Recognition of Archaeal Alba by a Designed Nanobody

The target was the archaeal DNA/RNA-binding protein Alba: MAEVVESKEDENKKSGLQTIYVGTKPLIRYVMAAIALYLNERPNKLKIAARGRAISRAVDVAEVLRTLYLKGILDVEDVKIHTDRIEDKKSPGKTDRVSSMEILLRKKEEVLQRKQS

The starting binder was a nanobody (VHH): EVQLVESGGGLVQPGGSLRLSCAASGVTSSDNMMGWFRQAPGKGREFVATHLTLDGSDRTNYADSVKGRFTISRDNAGNSVYLQMNSLRAEDTAVYYCLFLAAPDYRALLLAFYWGQGTQVTVSS

The site was largely helical. Alba presented a hydrophobic patch formed by L27, I28, V31, M32, I35, A36 and L39, together with basic K25 and R29, polar N40 and aromatic Y69. The nanobody covered much of the patch with CDR3 and met the basic residues with aspartates from CDR1 and CDR2.

All structures were modeled, and the effects on binding were estimates, untested by experiment. Numbering ran sequentially along each chain, without an antibody scheme. Every substitution was in the binder, and each mutant was compared with the working design, the best obtained up to that point.

1. D31H and D55E altered the aspartates that formed salt bridges to Alba, D31 with R29 and D55 with K25 and R29. In predicted binding, the pair was neither a gain nor a loss, and the starting design was kept. The nanobody adopted a different pose, with H31 grazing target L39 and R42, and E55 hydrogen-bonding to target Y38 and pairing with R42 and R114. The new salt bridges may have offset those lost.

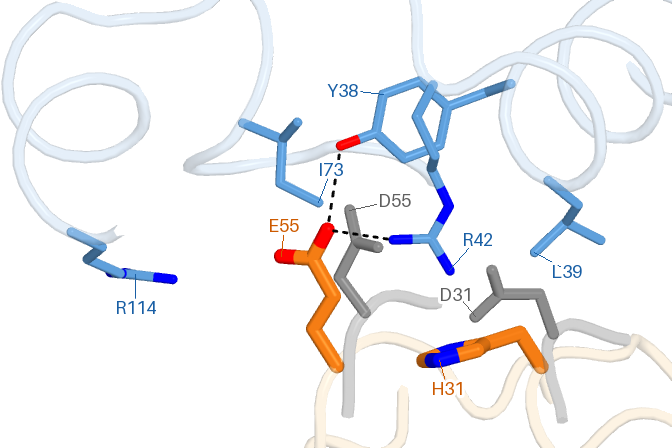
D31H and D55E are shown near Alba Y38, L39, R42 and R114, with the old binder laid onto the new pose, old side chains gray, new ones orange and target residues blue. Only one of the repeated predictions is pictured each time, with dashes for its possible hydrogen bonds; the text follows the consensus of the predictions, so the two can differ.

2. L54Y and D55L replaced a CDR2 leucine that lay against target R29 and the aspartate that paired with K25 and R29. If tested, this mutant would be expected to fall behind the working design, and it was dropped. No reliable binding geometry emerged. Loss of charge pairing was a plausible cause, although the bulkier tyrosine could also have contributed.

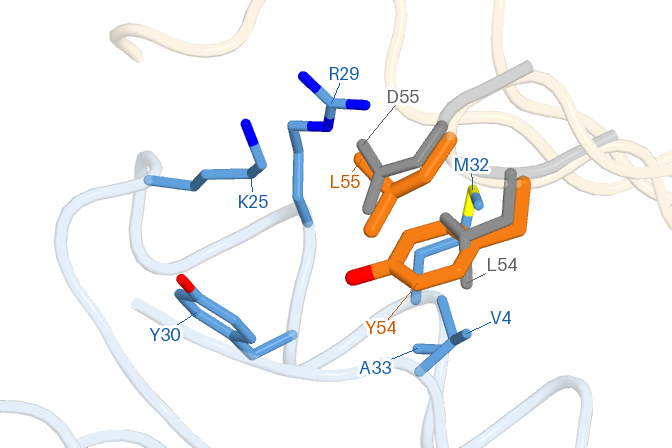
L54Y and D55L are shown near Alba K25, R29, M32 and A33.

3. N32Q in CDR1 and A108L in CDR3 changed residues that only brushed target M32 and I28, respectively. The modeling pointed to a probable gain in affinity, and the mutant became the working design. The pose shifted, but Q32 still only brushed M32, and L108 made no lasting contact with Alba. These contacts did not explain the gain.

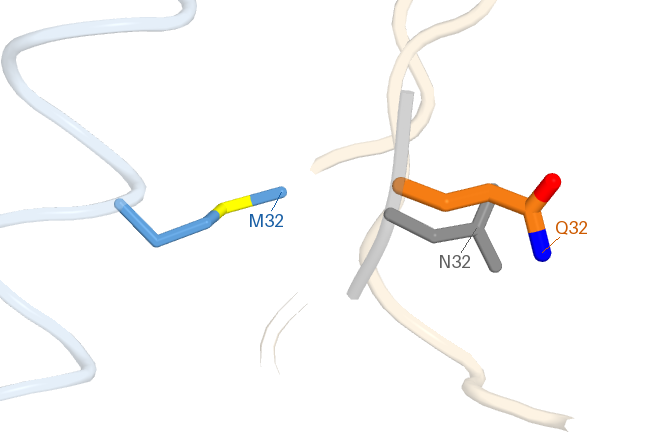
N32Q is shown beside Alba M32.

4. L101F and F113L exchanged leucine and phenylalanine within CDR3. L101 rested on target M32, I35 and A36, while F113 no longer held its initial contact with Y69. In terms of computed binding, this was a step backward, and the mutant was set aside. It could not be placed confidently on Alba, perhaps because a rigid ring at 101 fitted the helical surface less well than leucine.

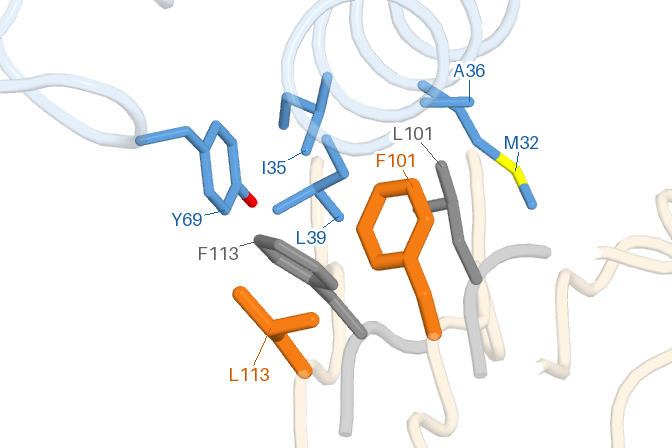
L101F and F113L are shown with Alba M32, I35, A36, L39 and Y69.

5. H51R and L111Q replaced a CDR2 histidine with no steady partner on Alba and a CDR3 leucine nestled among target I28, M32, I35 and Y69. L111 also made a backbone hydrogen bond with Y69. In a test, the mutant would be expected to finish far behind the working design, which was retained. Its pose was uncertain. A polar amide probably suited the hydrophobic patch poorly, though the arginine's effect could not be separated.

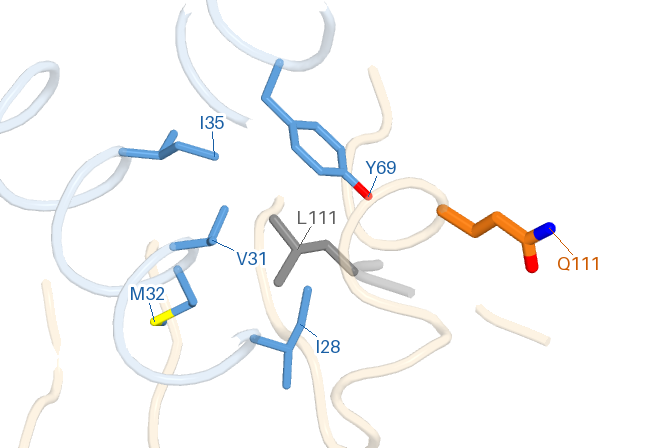
L111Q is laid onto the earlier design's pose, among Alba I28, V31, M32, I35 and Y69.

6. L101W and Y106M changed the leucine on target M32, I35 and A36 and the CDR3 tyrosine on I28 and R29. The computed verdict was a probable loss of affinity, and neither substitution was kept. In a different pose, W101 lay against target A36, L39 and N40, and M106 against N40. The indole may have been too large for the leucine's place, and removing the tyrosine may have loosened the hold near target I28.

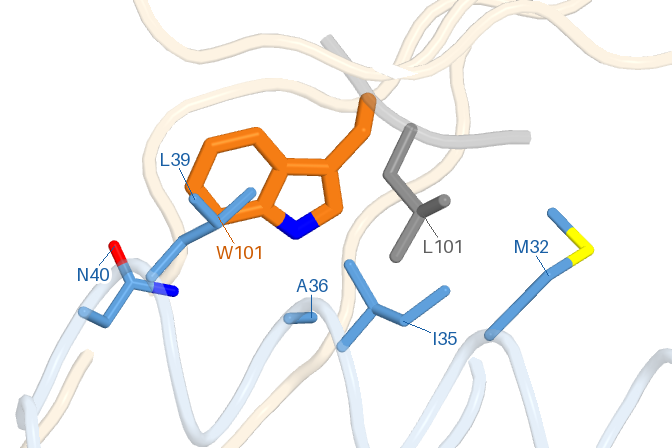
L101W is shown with Alba M32, I35, A36, L39 and N40.

7. L101F and F113I again replaced the leucine on target M32, I35 and A36 and the phenylalanine that lacked a stable contact. For predicted binding, this was a large step backward, and the working design stood. No dependable pose was found. The mutant differed from the fourth only at 113, suggesting that β-branched isoleucine was less well tolerated there than leucine, at least alongside F101.

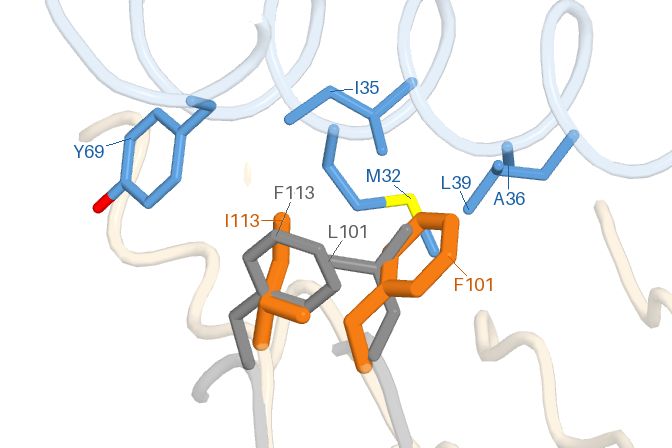
L101F and F113I are laid onto the earlier design's pose, near Alba M32, I35, A36, L39 and Y69.

8. A103I and F113L enlarged a CDR3 alanine that touched target I28 and shrank the same unengaged phenylalanine. If tested, the mutant would be expected to come out far ahead, and it became the working design. With a shift in pose, I103 reached across target I28, R29 and M32, while L113 had no consistent contact. Fuller burial of the hydrophobic patch by isoleucine was a likely explanation, although neither substitution was examined alone.

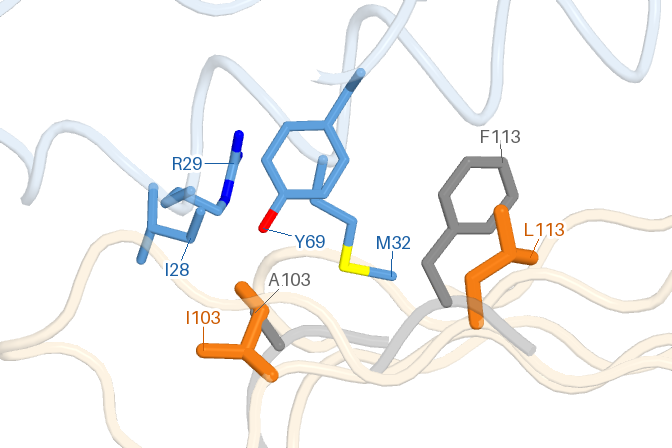
A103I and F113L are shown with Alba I28, R29, M32 and Y69.

9. S30D and D31E modified CDR1, where S30 had no regular contact with Alba and D31 now lay against target M32. The prediction was a probable loss of affinity, and the pair was discarded. E31 formed a salt bridge with target R29, D30 found no steady partner, and binder L109 gained a contact with target V64. The added contacts left the loss unexplained, though adjacent negative charges may have strained the loop.

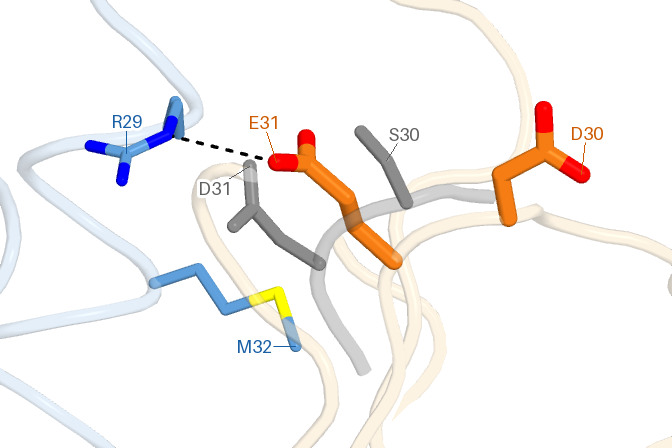
S30D and D31E are shown near Alba R29 and M32.

10. L52M and P104I replaced a CDR2 leucine on target A36 and a CDR3 proline without a persistent contact. In modeled binding, this was an improvement, and both were carried forward. M52 spanned target M32 and A36, whereas I104 remained unengaged. Elsewhere, binder Y106 regained target I28 and R29, while binder D31 and L111 lost their packing against M32 and I35, respectively. The longer, flexible methionine may have fitted better, or removing the proline may have let CDR3 settle.

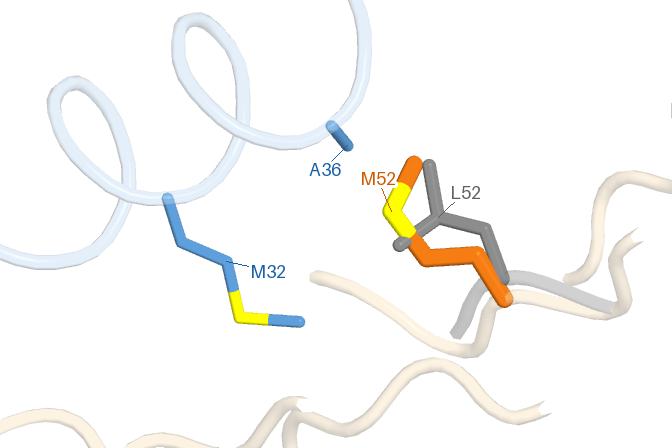
L52M is shown beside Alba M32 and A36, with the old binder laid onto the new pose.

11. L111N and L113I changed two CDR3 leucines. L111 contacted target I28 and Y69 and kept its backbone hydrogen bond, while L113 just reached target L39. An experiment would be expected to place this mutant far behind the working design, and it was rejected. Its position on Alba was poorly defined. A polar residue at 111 and isoleucine at 113 had each accompanied an earlier loss, so either could have been responsible.

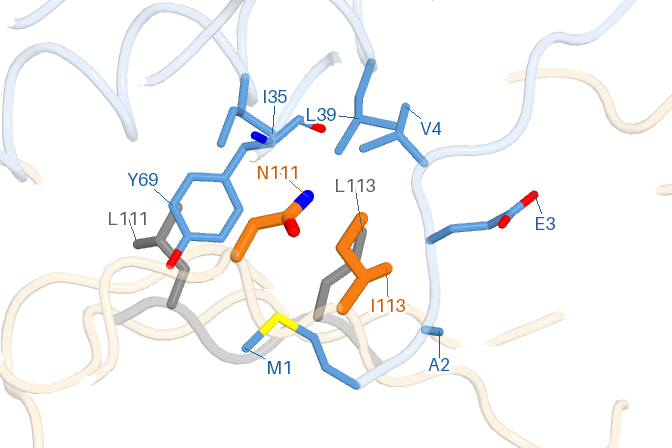
L111N and L113I are laid onto the earlier design's pose, near Alba I35, L39, Y69 and the N-terminal residues.

12. D31E and Q32N lengthened the aspartate that now packed and formed a salt bridge with target R29, and shortened the glutamine that skimmed M32. The estimate was probably no real difference in affinity, so the working design stayed. E31 and N32 preserved those contacts, although binder Y106 lost its packing on target R29. Either acid appeared able to serve at 31, which cast some suspicion on S30D in the ninth mutant.

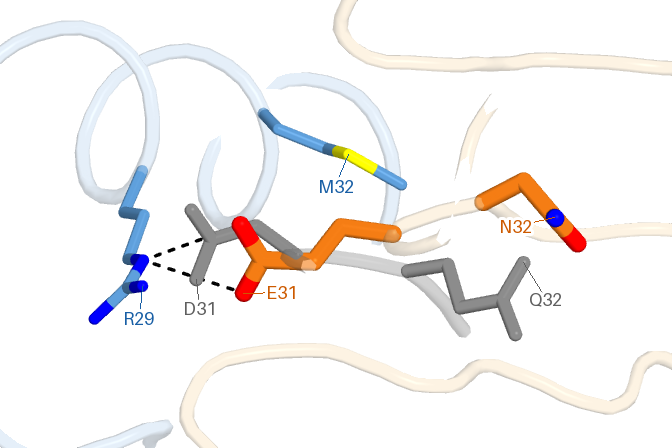
D31E and Q32N are shown near Alba R29 and M32.

13. L113S and Y114L altered the end of CDR3, where L113 lightly touched target L39 and Y114 had no sustained contact. In predicted binding, this was a large setback, and neither was adopted. Neither new residue engaged Alba steadily, so direct contacts offered little explanation. The original side chains may have supported the shape of the loop.

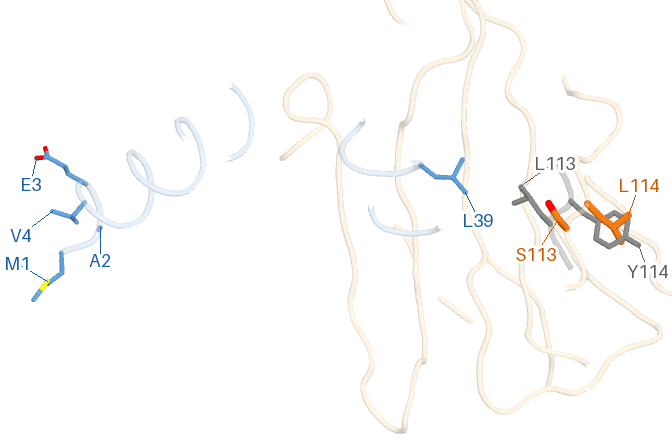
L113S and Y114L are shown with Alba L39 and M1 through V4.

14. D31K and L101G reversed the charge facing target R29 and removed the side chain resting on M32 and I35. If tested, the mutant would be expected to trail the working design by a wide margin, and it was dropped. Modeling gave no trustworthy pose. Lysine could have repelled the arginine, while glycine would have surrendered hydrophobic packing and made CDR3 more flexible.

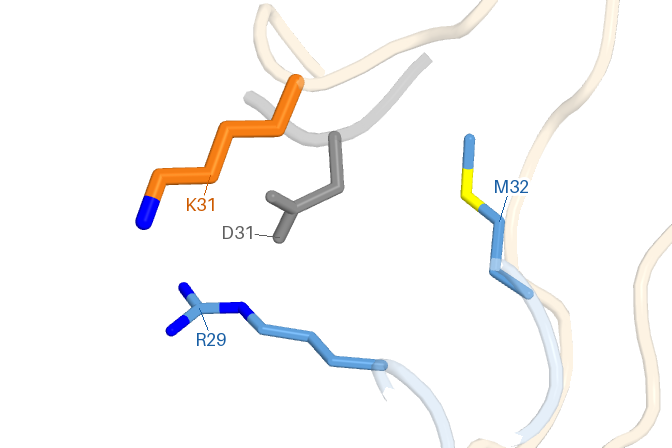
D31K is laid onto the earlier design's pose, beside Alba R29 and M32.

15. D31N and L111F neutralized the partner of target R29 and enlarged the leucine against I28 and Y69. The computed result was a probable large loss of affinity, and the working design was unchanged. No convincing arrangement of the complex emerged. The missing salt bridge, crowding by the aromatic ring, or both could have accounted for this.

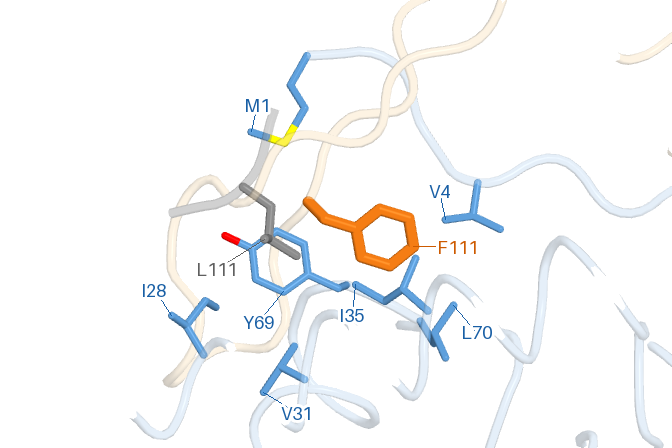
L111F is laid onto the earlier design's pose, among Alba I28, V31, I35, Y69 and L70.

The best design overall was the tenth mutant: EVQLVESGGGLVQPGGSLRLSCAASGVTSSDQMMGWFRQAPGKGREFVATHMTLDGSDRTNYADSVKGRFTISRDNAGNSVYLQMNSLRAEDTAVYYCLFLAIIDYRLLLLALYWGQGTQVTVSS

It carried N32Q, L52M, A103I, P104I, A108L and F113L. It was predicted to bind far better than the starting nanobody, with moderate confidence in the modeled interface.

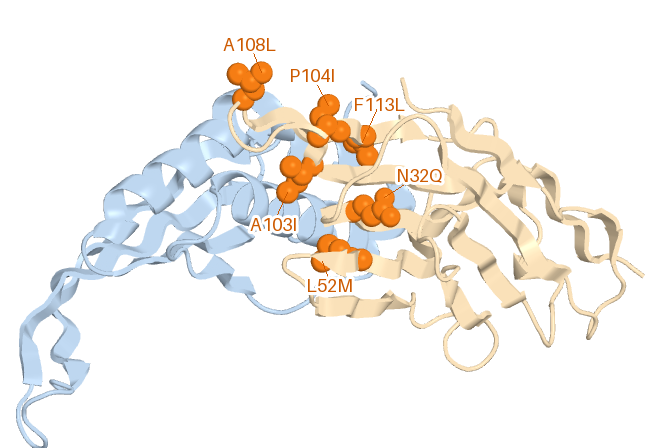
The final complex is shown with Alba pale blue, the nanobody pale orange and the side chains that differ from the start as orange spheres.

The predictions favored medium-sized nonpolar side chains across Alba's hydrophobic patch: binder L101 on target M32 and I35, I103 on I28, R29 and M32, M52 on M32 and A36, and L111 on I28 and Y69. Around this core, binder D31 and D55 paired with target R29, and D55 also with K25, while binder L54 and Y106 packed against R29. Hydrogen bonds joined binder T50 to target N40, and backbone hydrogen bonds linked binder L109 and L111 to target Y69.

Because substitutions came in pairs, preferences at single positions remained inferences. The predictions favored keeping acids opposite the target's basic residues in this pose, with aspartate or glutamate at binder position 31, and keeping leucine at 101 and 111. They disfavored mutants with aromatic residues or glycine at 101, amides or phenylalanine at 111, isoleucine at 113, or L113S combined with Y114L.